The starting design was a nanobody that sat across the strands of its target, a YtkA-like domain-containing protein from a Gemmatimonadaceae bacterium.

Target sequence: MRLVQRGFTAMIALAIIVGCTARDPQAAIDTRMWTDDLTFRIRLSPRPPFAREDVIVKVVVADKESGAPVENGQGRIYAMSHDSVKVYDGLERGPEPGTYYAKLNFVTAGEWAIGLQFRRDSTKKLETMDWLQSVRNAR

Starting nanobody: QVQLQESGGGLVQPGGSLRLSCAASGDTLGIWLMGWYRQSPGKQRELVATITIFGRTNHVYSVKGRFTISRENAKNAWYLQMNSLKPEDTGVYYCHARSFSGEESWGQGTQVTVSS

Structure prediction before any mutation:
């Protein structure tokens, strides 16, 4: 009956190592934002984004208190470069609960400010979130 | 390079109002974040409020509902409307800007004194 001890030793070692690192490296790449009542996780594909090609924007929205996905949200994503070039797209509901998608084409490389306007449903006011994003030269 | 100049400070009674203005000159297209900080005697400079080029505002808890940051793009200016002023709001107020590259600019400061 030697099979039982292998699981015990491996689980203790894995638990300690996992607990010390705590974070998923891929989650550290996602932009995380919140309002008073919502949480947002935003992911660009590709990462890092490149100029002059489509970049897919995935937005995952949940109720801050309950963690429940927000399924009737409406919004748009937009970006402005340091040279005042502007691009935008509306959010479309994705296949998974609480997911929304848009596409941006960053016309130039460099630093961009990205903004997200979002509301829980059509009865709510739009809320704005923003962050900076480096965009690589076109490939 | 951005240069910032504050105005609108002064002496006011508790419960009163002041409006601070910050005028920016130079390469203002590079600014993405604008703000107000304050420094009370014997304390570190602390954030009061920020506004982004997209108009998203943030106010620290102690001023929420009393102070409002705003901006006027055509004038390269931003403002701090301060209502219901309290003695603890006394200090030197600095306007602040951060560029897309992370470079920061500060004004020289304007004194706000709230006393009876």
């Amino acid at each position: 009956m030697r099979l039982v001890q292998r699981g015990f030793t491996a689980m203790i070692a894995l638990a300690i190592i996992v607990g010390c690192t705590a974070r998923d490296p891929q989650a550290a790449i996602d932009t995380r934002m919140w309002t008073d009542d919502l949480t947002f996780r935003i992911r660009l594909s590709p990462r890092p984004p490149f100029a002059r090609e489509d970049v897919i924007v995935k937005v995952v929205v949940a109720d801050k208190e309950s963690g429940a996905p927000v399924e009737n949200g409406q919004g748009r994503i937009y970006a402005m470069s340091h040279d005042s070039v502007k691009v935008y797209d509306g959010l479309e509901r994705g296949p998974e609960p609480g997911t929304y998608y848009a596409k941006l084409n960053f016309v130039t490389a460099g630093e961009w400010a990205i903004g997200l306007q979002f509301r829980r449903d059509s009865t709510k006011k739009l809320e704005t979130m923003d962050w900076l994003q480096s965009v690589r030269n076109a490939r | 390079q951005v240069q910032l100049q504050e105005s609108g400070g002064g002496l006011v009674q508790p419960g009163g109002s002041l409006r601070l203005s910050c005028a920016a000159s130079g390469d203002t297209l590079g600014i993405w974040l604008m703000g107000w900080y304050r420094q009370s005697p014997g304390k570190q400079r602390e954030l009061v409020a920020t506004i982004t080029i997209f108009g998203r505002t943030n106010h620290v808890y102690s001023v929420k509902g009393r102070f409002t940051i705003s901006r006027e793009n055509a004038k390269n200016a931003w403002y701090l409307q301060m209502n219901s002023l309290k003695p603890e709001d006394t200090g030197v107020y600095y306007c602040h800007a951060r560029s897309f590259s992370g470079e920061e600019s500060w004004g020289q400061g304007t004194q706000v004194t709230v006393s009876s």

Numbering runs sequentially along each chain, not by an antibody scheme. In CDR1, Trp32 leaned on target Leu132. In CDR2, Thr52 hydrogen-bonded to target Asp130 and Arg56 formed a salt bridge with it, while Ile53 and Phe54 covered a patch around target Met80 and Ala113. In CDR3, Phe100 lay against target Ser81, His82, Glu111, Trp112, Ala113 and Leu132.

All structures and outcomes here are computed predictions, unverified by experiment. Each mutant was built from and compared with the current lead, initially this design.

## Positions 54 and 100

With leucine in place of Phe54 and tryptophan in place of Phe100, the binder was predicted to bind far less avidly. No reliable pose emerged. Both phenylalanines had made broad contact, so shrinking one or enlarging the other could have spoiled the fit.

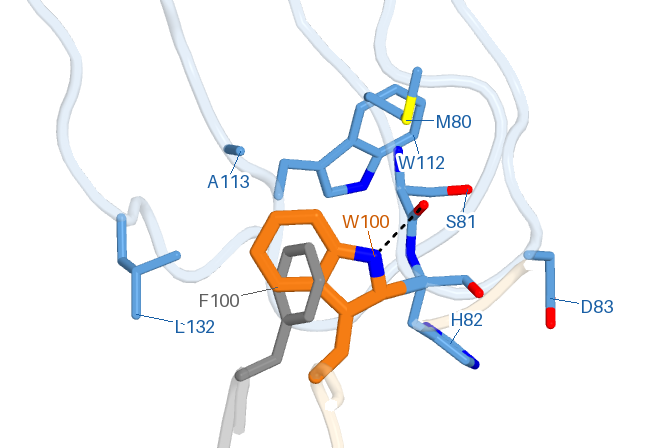
Tryptophan (orange) in place of Phe100 (gray), with target residues including Met80, His82 and Trp112 in blue. These views use one predicted model apiece and draw its polar contacts as dashes; only those that persist from model to model count as bonds in the text.

## Tyrosine at 32

For tyrosine in place of Trp32, the computed verdict was a roughly equivalent binder. Tyrosine kept the contact with target Leu132, reached Ala113 and hydrogen-bonded to Asp130, while binder Arg56 lost touch with target Thr128. Gains and losses may have cancelled, and the mutation was not kept.

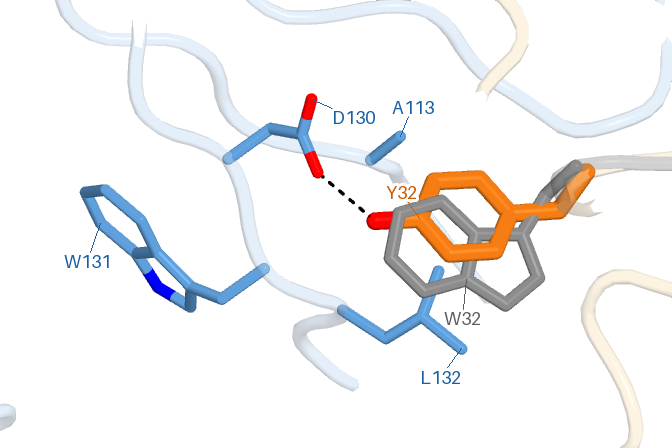
Tyrosine in place of Trp32, beside target Ala113, Asp130 and Leu132.

## Positions 32, 54 and 100

Carrying threonine in place of Trp32, methionine in place of Phe54 and histidine in place of Phe100, the modelled complex appeared far less stable than the current lead. The binder could not be placed with confidence. Swapping three large hydrophobic side chains for smaller, more polar or more flexible ones probably removed too much packing.

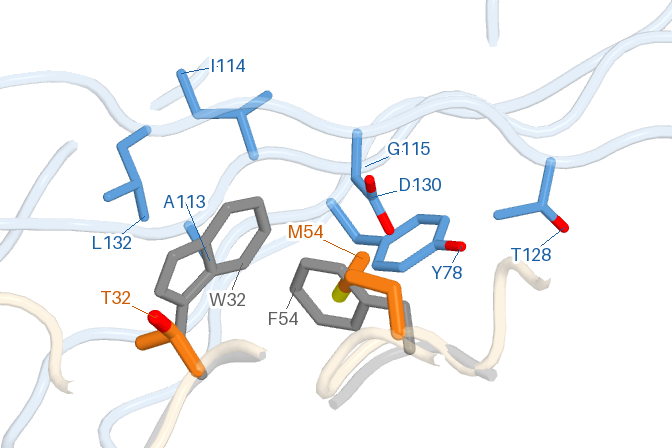
Methionine in place of Phe54 and threonine in place of Trp32, overlaid on the earlier pose near target Tyr78, Ala113 and Leu132.

## Leucine at 32

With leucine in place of Trp32, predicted engagement with the target faded sharply. The model found no convincing pose. Leucine is hydrophobic too, so the site beside target Leu132 seemed to need the reach or flat face of a ring.

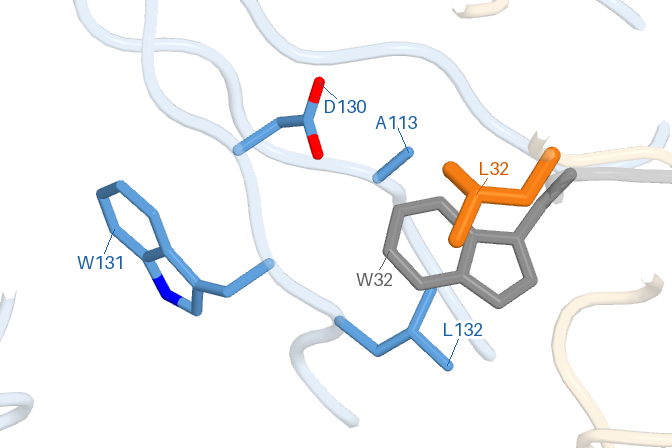
Leucine in place of Trp32, near target Ala113 and Leu132.

## Valine at 32

Valine in place of Trp32 severely undermined the modelled interaction. No dependable binding mode remained. Valine is shorter still than leucine, and presumably could not fill the space tryptophan had occupied against target Leu132.

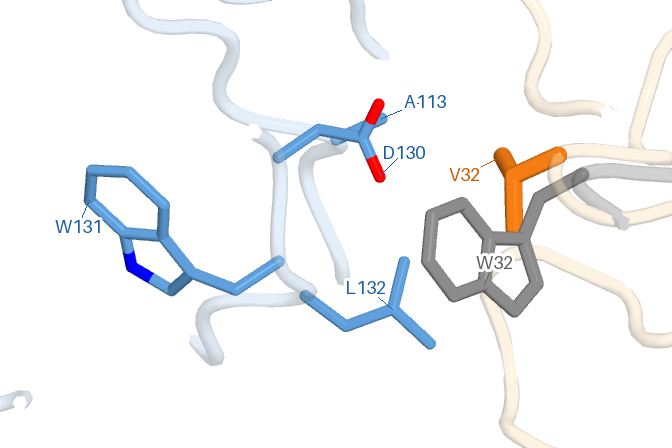
Valine in place of Trp32, near target Asp130 and Leu132.

## Arginine at 100

Arginine in place of Phe100 left a far weaker predicted binder. Its position on the target was uncertain. Although target Glu111 was nearby, the ring had also covered Ala113 and Leu132, and burying a charge against those nonpolar side chains was probably costly.

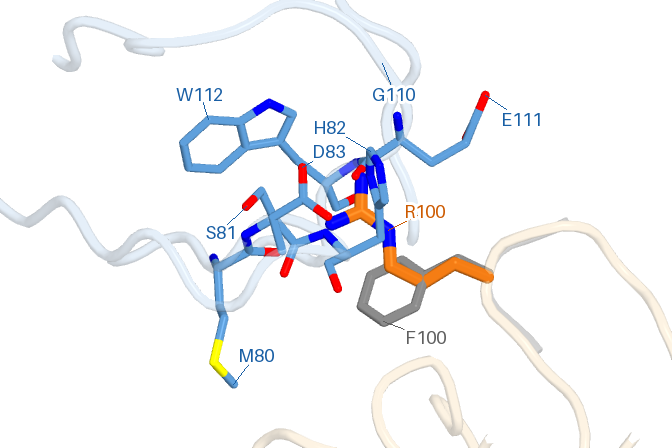
Arginine in place of Phe100, overlaid on the earlier pose near target His82, Glu111 and Trp112.

## Positions 32, 56 and 100

With valine in place of Trp32, asparagine in place of Arg56 and valine in place of Phe100, the binder was expected to bind far less avidly. It had no trustworthy pose. Asparagine cannot form a salt bridge with target Asp130, but valine at 32 had been damaging alone, so this said little about the other mutations.

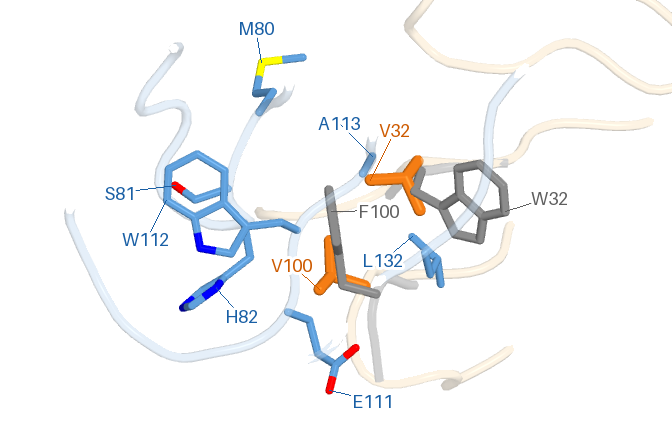
Valines in place of Phe100 and Trp32, overlaid on the earlier pose near target Met80, Trp112 and Leu132.

## Positions 32, 100 and 101

For tyrosine in place of Trp32, isoleucine in place of Phe100 and arginine in place of Ser101, the computed verdict was an improved binder. This became the current lead.

Tyr32 again hydrogen-bonded to target Asp130 and packed against Ala113 and Leu132. Ile100 kept target Glu111, Trp112 and Ala113, gave up Ser81, His82 and Leu132, and picked up Met80, which binder Phe54 released. Arg101 reached target His82, whereas serine had made no lasting contact.

Tyrosine alone had been neutral, which pointed to CDR3 or to the combination. Plausibly, compact isoleucine suited the nonpolar patch while the long arginine took over the neighbouring target loop.

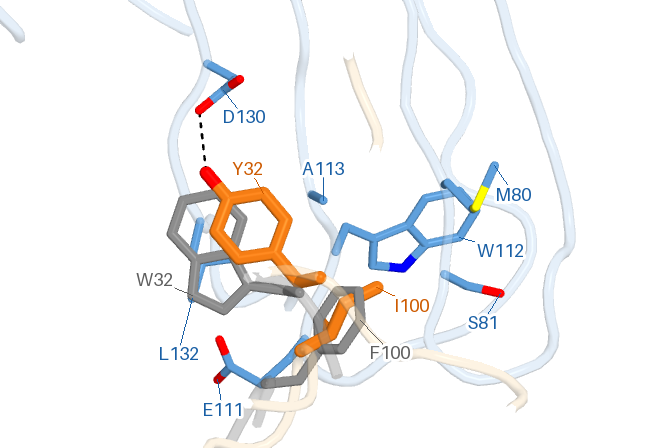
Isoleucine in place of Phe100 and tyrosine in place of Trp32, with target Met80, Ala113 and Asp130.

## Positions 30 and 100

Carrying glutamate in place of Gly30 and leucine in place of Ile100, the modelled complex appeared far less stable than the current lead. No clear pose survived. Gly30 had only grazed target His82 and Ser84, and an acid there might crowd that loop or repel its Asp83. Leucine's different branching could equally have fitted poorly against target Met80.

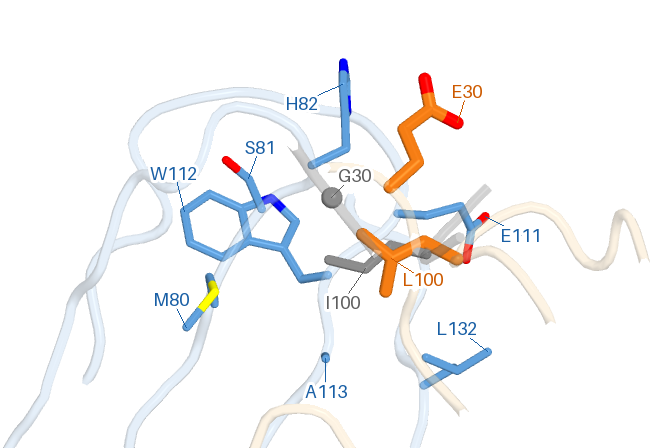
Leucine in place of Ile100 and glutamate in place of Gly30, with target Met80, His82 and Trp112.

## Lysine at 29

With lysine in place of Leu29, predicted engagement intensified, and the mutation was carried forward. Leucine had merely brushed target His82 and Ser84. Lysine settled against target Asp83, and binder Ile100 gained contact with target Ser81. A flexible, positive side chain probably suited this polar, acidic loop, although no salt bridge was seen.

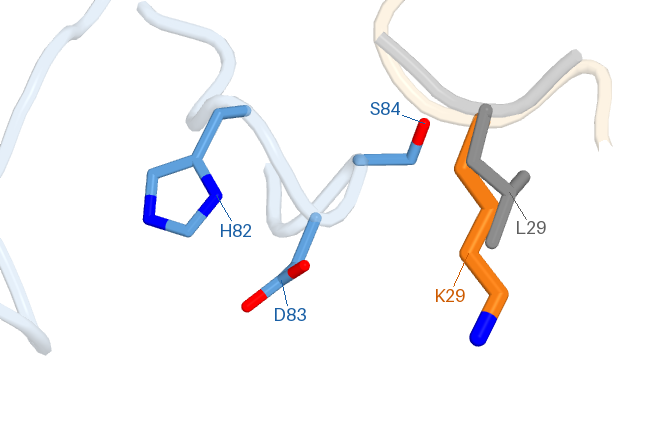
Lysine in place of Leu29, beside target His82, Asp83 and Ser84.

## Lysine at 52

Lysine in place of Thr52 badly undermined the modelled interaction. It formed a salt bridge with target Asp130, but the threonine hydrogen bond disappeared, and binder Arg56 lost both its packing and its salt bridge there. The new charge apparently competed for a carboxylate that was already well served.

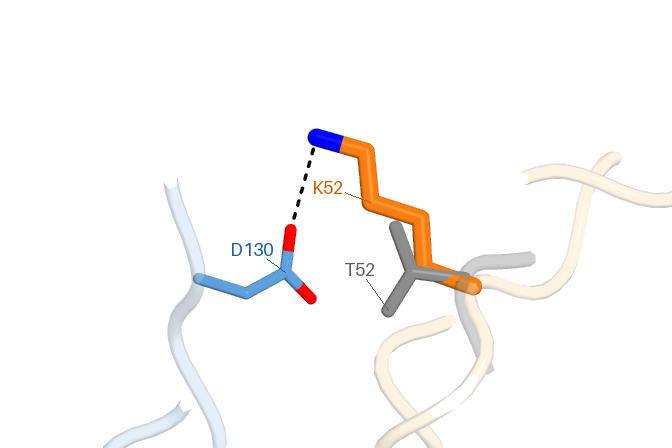
Lysine in place of Thr52, beside target Asp130.

## Positions 54, 56 and 101

Valine in place of Phe54, serine in place of Arg56 and lysine in place of Arg101 left a far weaker predicted binder. It could not be docked convincingly. The original residues had supplied a ring over target Gly115, a salt bridge to Asp130 and, in the current lead, a hydrogen bond to His82. Losing any of these could have mattered.

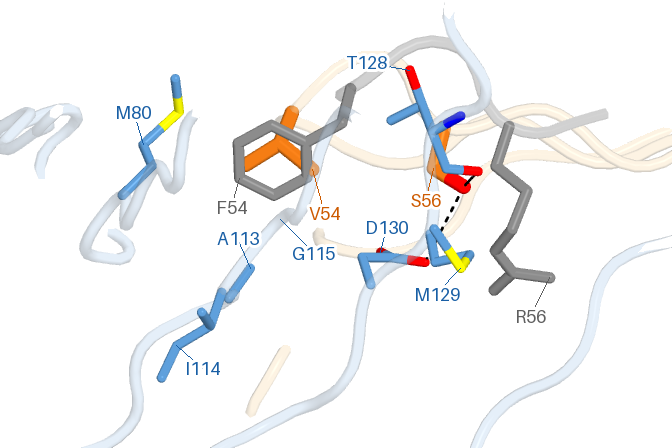
Valine in place of Phe54 and serine in place of Arg56, near target Gly115, Thr128 and Asp130.

## Positions 98 and 103

With tyrosine in place of Arg98 and proline in place of Glu103, the binder was predicted to bind less avidly. Neither original residue had held a steady contact. Tyrosine only skimmed target Val4 and proline gained no partner, while binder Ile100 lost target Ser81 and Trp112. That suggested an indirect effect on the shape of CDR3.

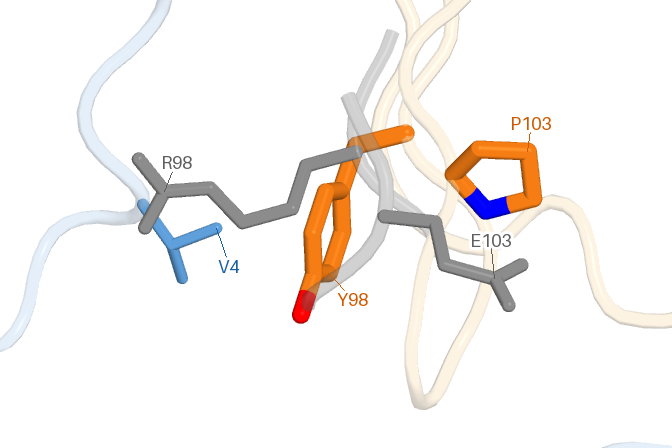
Tyrosine in place of Arg98 and proline in place of Glu103, with target Val4.

## Positions 53 and 99

For valine in place of Ile53 and methionine in place of Ser99, the computed verdict was an improved binder, and both mutations joined the current lead. Valine rested on target Met80 just as isoleucine had, and position 99 had no consistent target contact before or after. The contacts did not explain this gain.

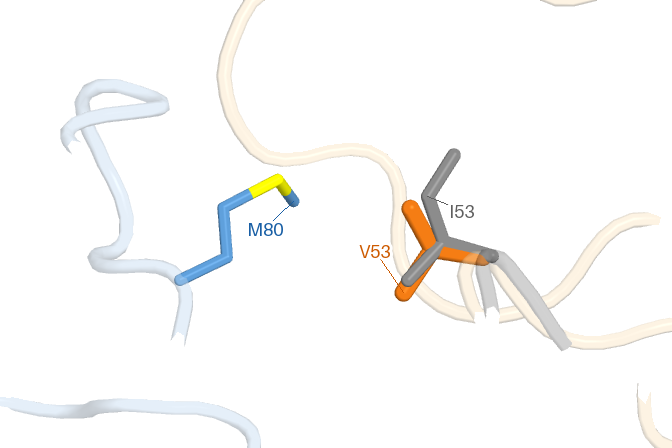
Valine in place of Ile53, beside target Met80.

## Positions 52 and 100

Carrying histidine in place of Thr52 and tyrosine in place of Ile100, the modelled complex appeared far less stable than the current lead. Its geometry was unresolved. Histidine may have disturbed the hydrogen bonding at target Asp130, or tyrosine's bulk and hydroxyl may have clashed with the patch around target Met80 and Ala113.

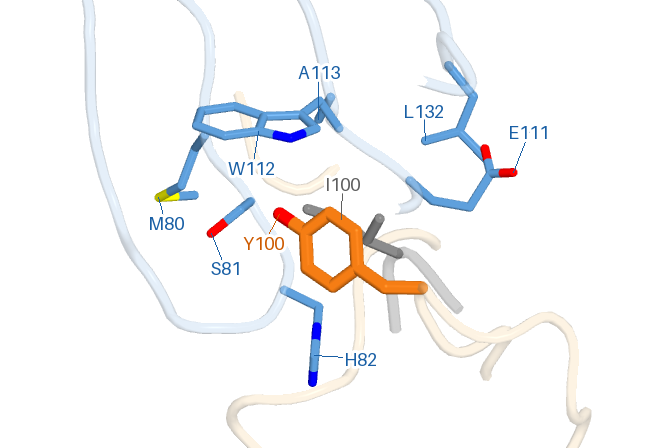
Tyrosine in place of Ile100, near target Met80, Trp112 and Ala113.

## Positions 32 and 56

With glutamate in place of Tyr32 and lysine in place of Arg56, predicted engagement fell away steeply. No credible pose was found. Glutamate removed the ring and would have put a negative charge near target Asp130. Lysine kept arginine's charge but not its forked hydrogen-bonding group, and its share of the loss could not be separated.

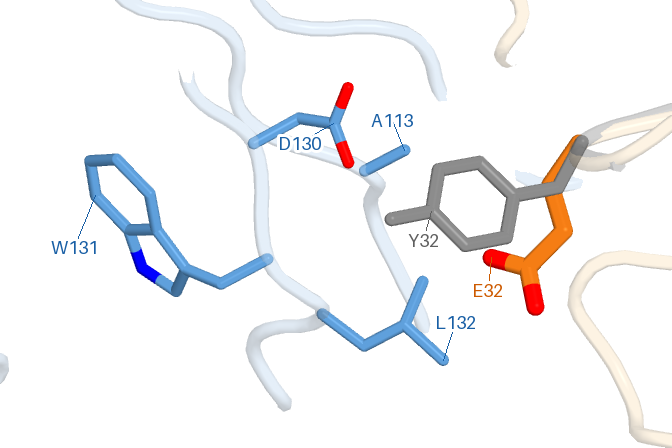
Glutamate in place of Tyr32, overlaid on the earlier pose near target Asp130 and Leu132.

## Positions 29, 32 and 54

Leucine in place of Lys29, with serines in place of Tyr32 and Phe54, greatly undermined the modelled interaction. The binder had no settled placement. Leucine reversed an earlier gain, but the larger cost was probably stripping both rings from around target Ala113 and Asp130.

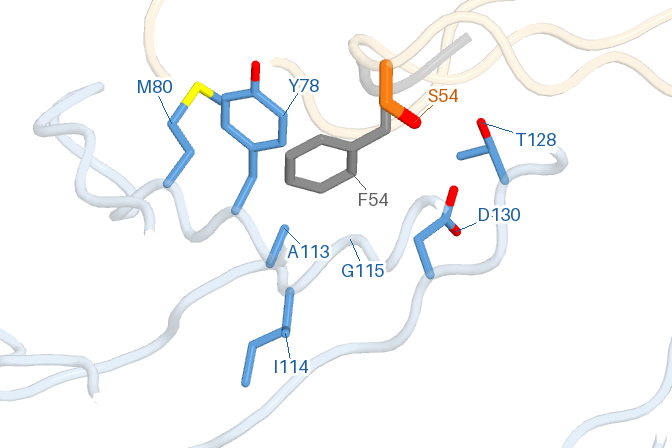
Serine in place of Phe54, overlaid on the earlier pose near target Tyr78, Ala113 and Gly115.

## Positions 32, 54 and 100 revisited

Asparagine in place of Tyr32, methionine in place of Phe54 and tryptophan in place of Ile100 left a far weaker predicted binder. The model offered no firm pose. Two flat packing surfaces were gone, and tryptophan may have been too large for isoleucine's spot by target Met80, though no single cause was isolated.

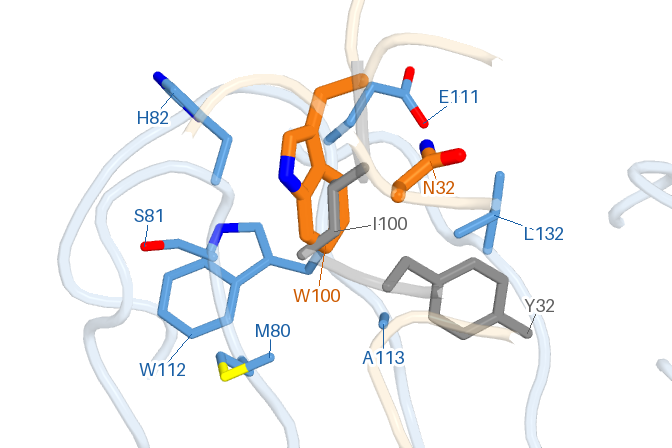
Tryptophan in place of Ile100 and asparagine in place of Tyr32, with target Met80, Trp112 and Leu132.

## What the target wants

The best design combined Lys29, Tyr32, Val53, Met99, Ile100 and Arg101. It was predicted to bind far better than the starting nanobody, with a confidently modelled interface.

Final nanobody: QVQLQESGGGLVQPGGSLRLSCAASGDTKGIYLMGWYRQSPGKQRELVATITVFGRTNHVYSVKGRFTISRENAKNAWYLQMNSLKPEDTGVYYCHARMIRGEESWGQGTQVTVSS

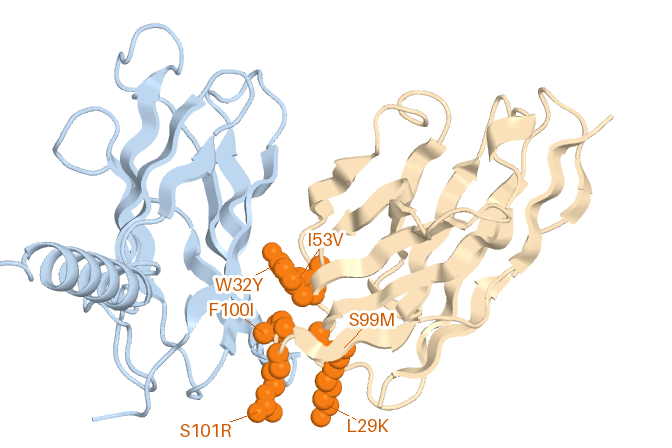
The whole final complex, with the target pale blue, the binder pale orange and side chains that differ from the start as orange spheres.

The predictions favored hydrophobic cover over the target's strands. Binder Phe54 lay across target Tyr78 and Ala113 to Gly115, Val53 touched target Met80, and Ile100 spanned target Met80, His82 and Glu111 to Ala113. Position 100 worked with isoleucine or phenylalanine, but not arginine. Every mutant lacking Phe54 fared badly, though each also carried other mutations. Position 32 favored an aromatic ring, either tyrosine or tryptophan, against target Leu132.

The polar anchor was target Asp130, held by hydrogen bonds from binder Tyr32 and Thr52 and a salt bridge from Arg56. Along the target loop around His82 and Asp83, the favored design placed long, positive side chains, Lys29 and Arg101, while the backbone of binder Gly30 hydrogen-bonded to target His82 and Ser84.

The predictions argued against aliphatic residues at binder position 32, a competing positive charge at 52 and replacing several rings with non-aromatic side chains at once. They also suggested care with CDR3 residues outside the interface, since mutating them could lower predicted binding even when they had no steady target contact.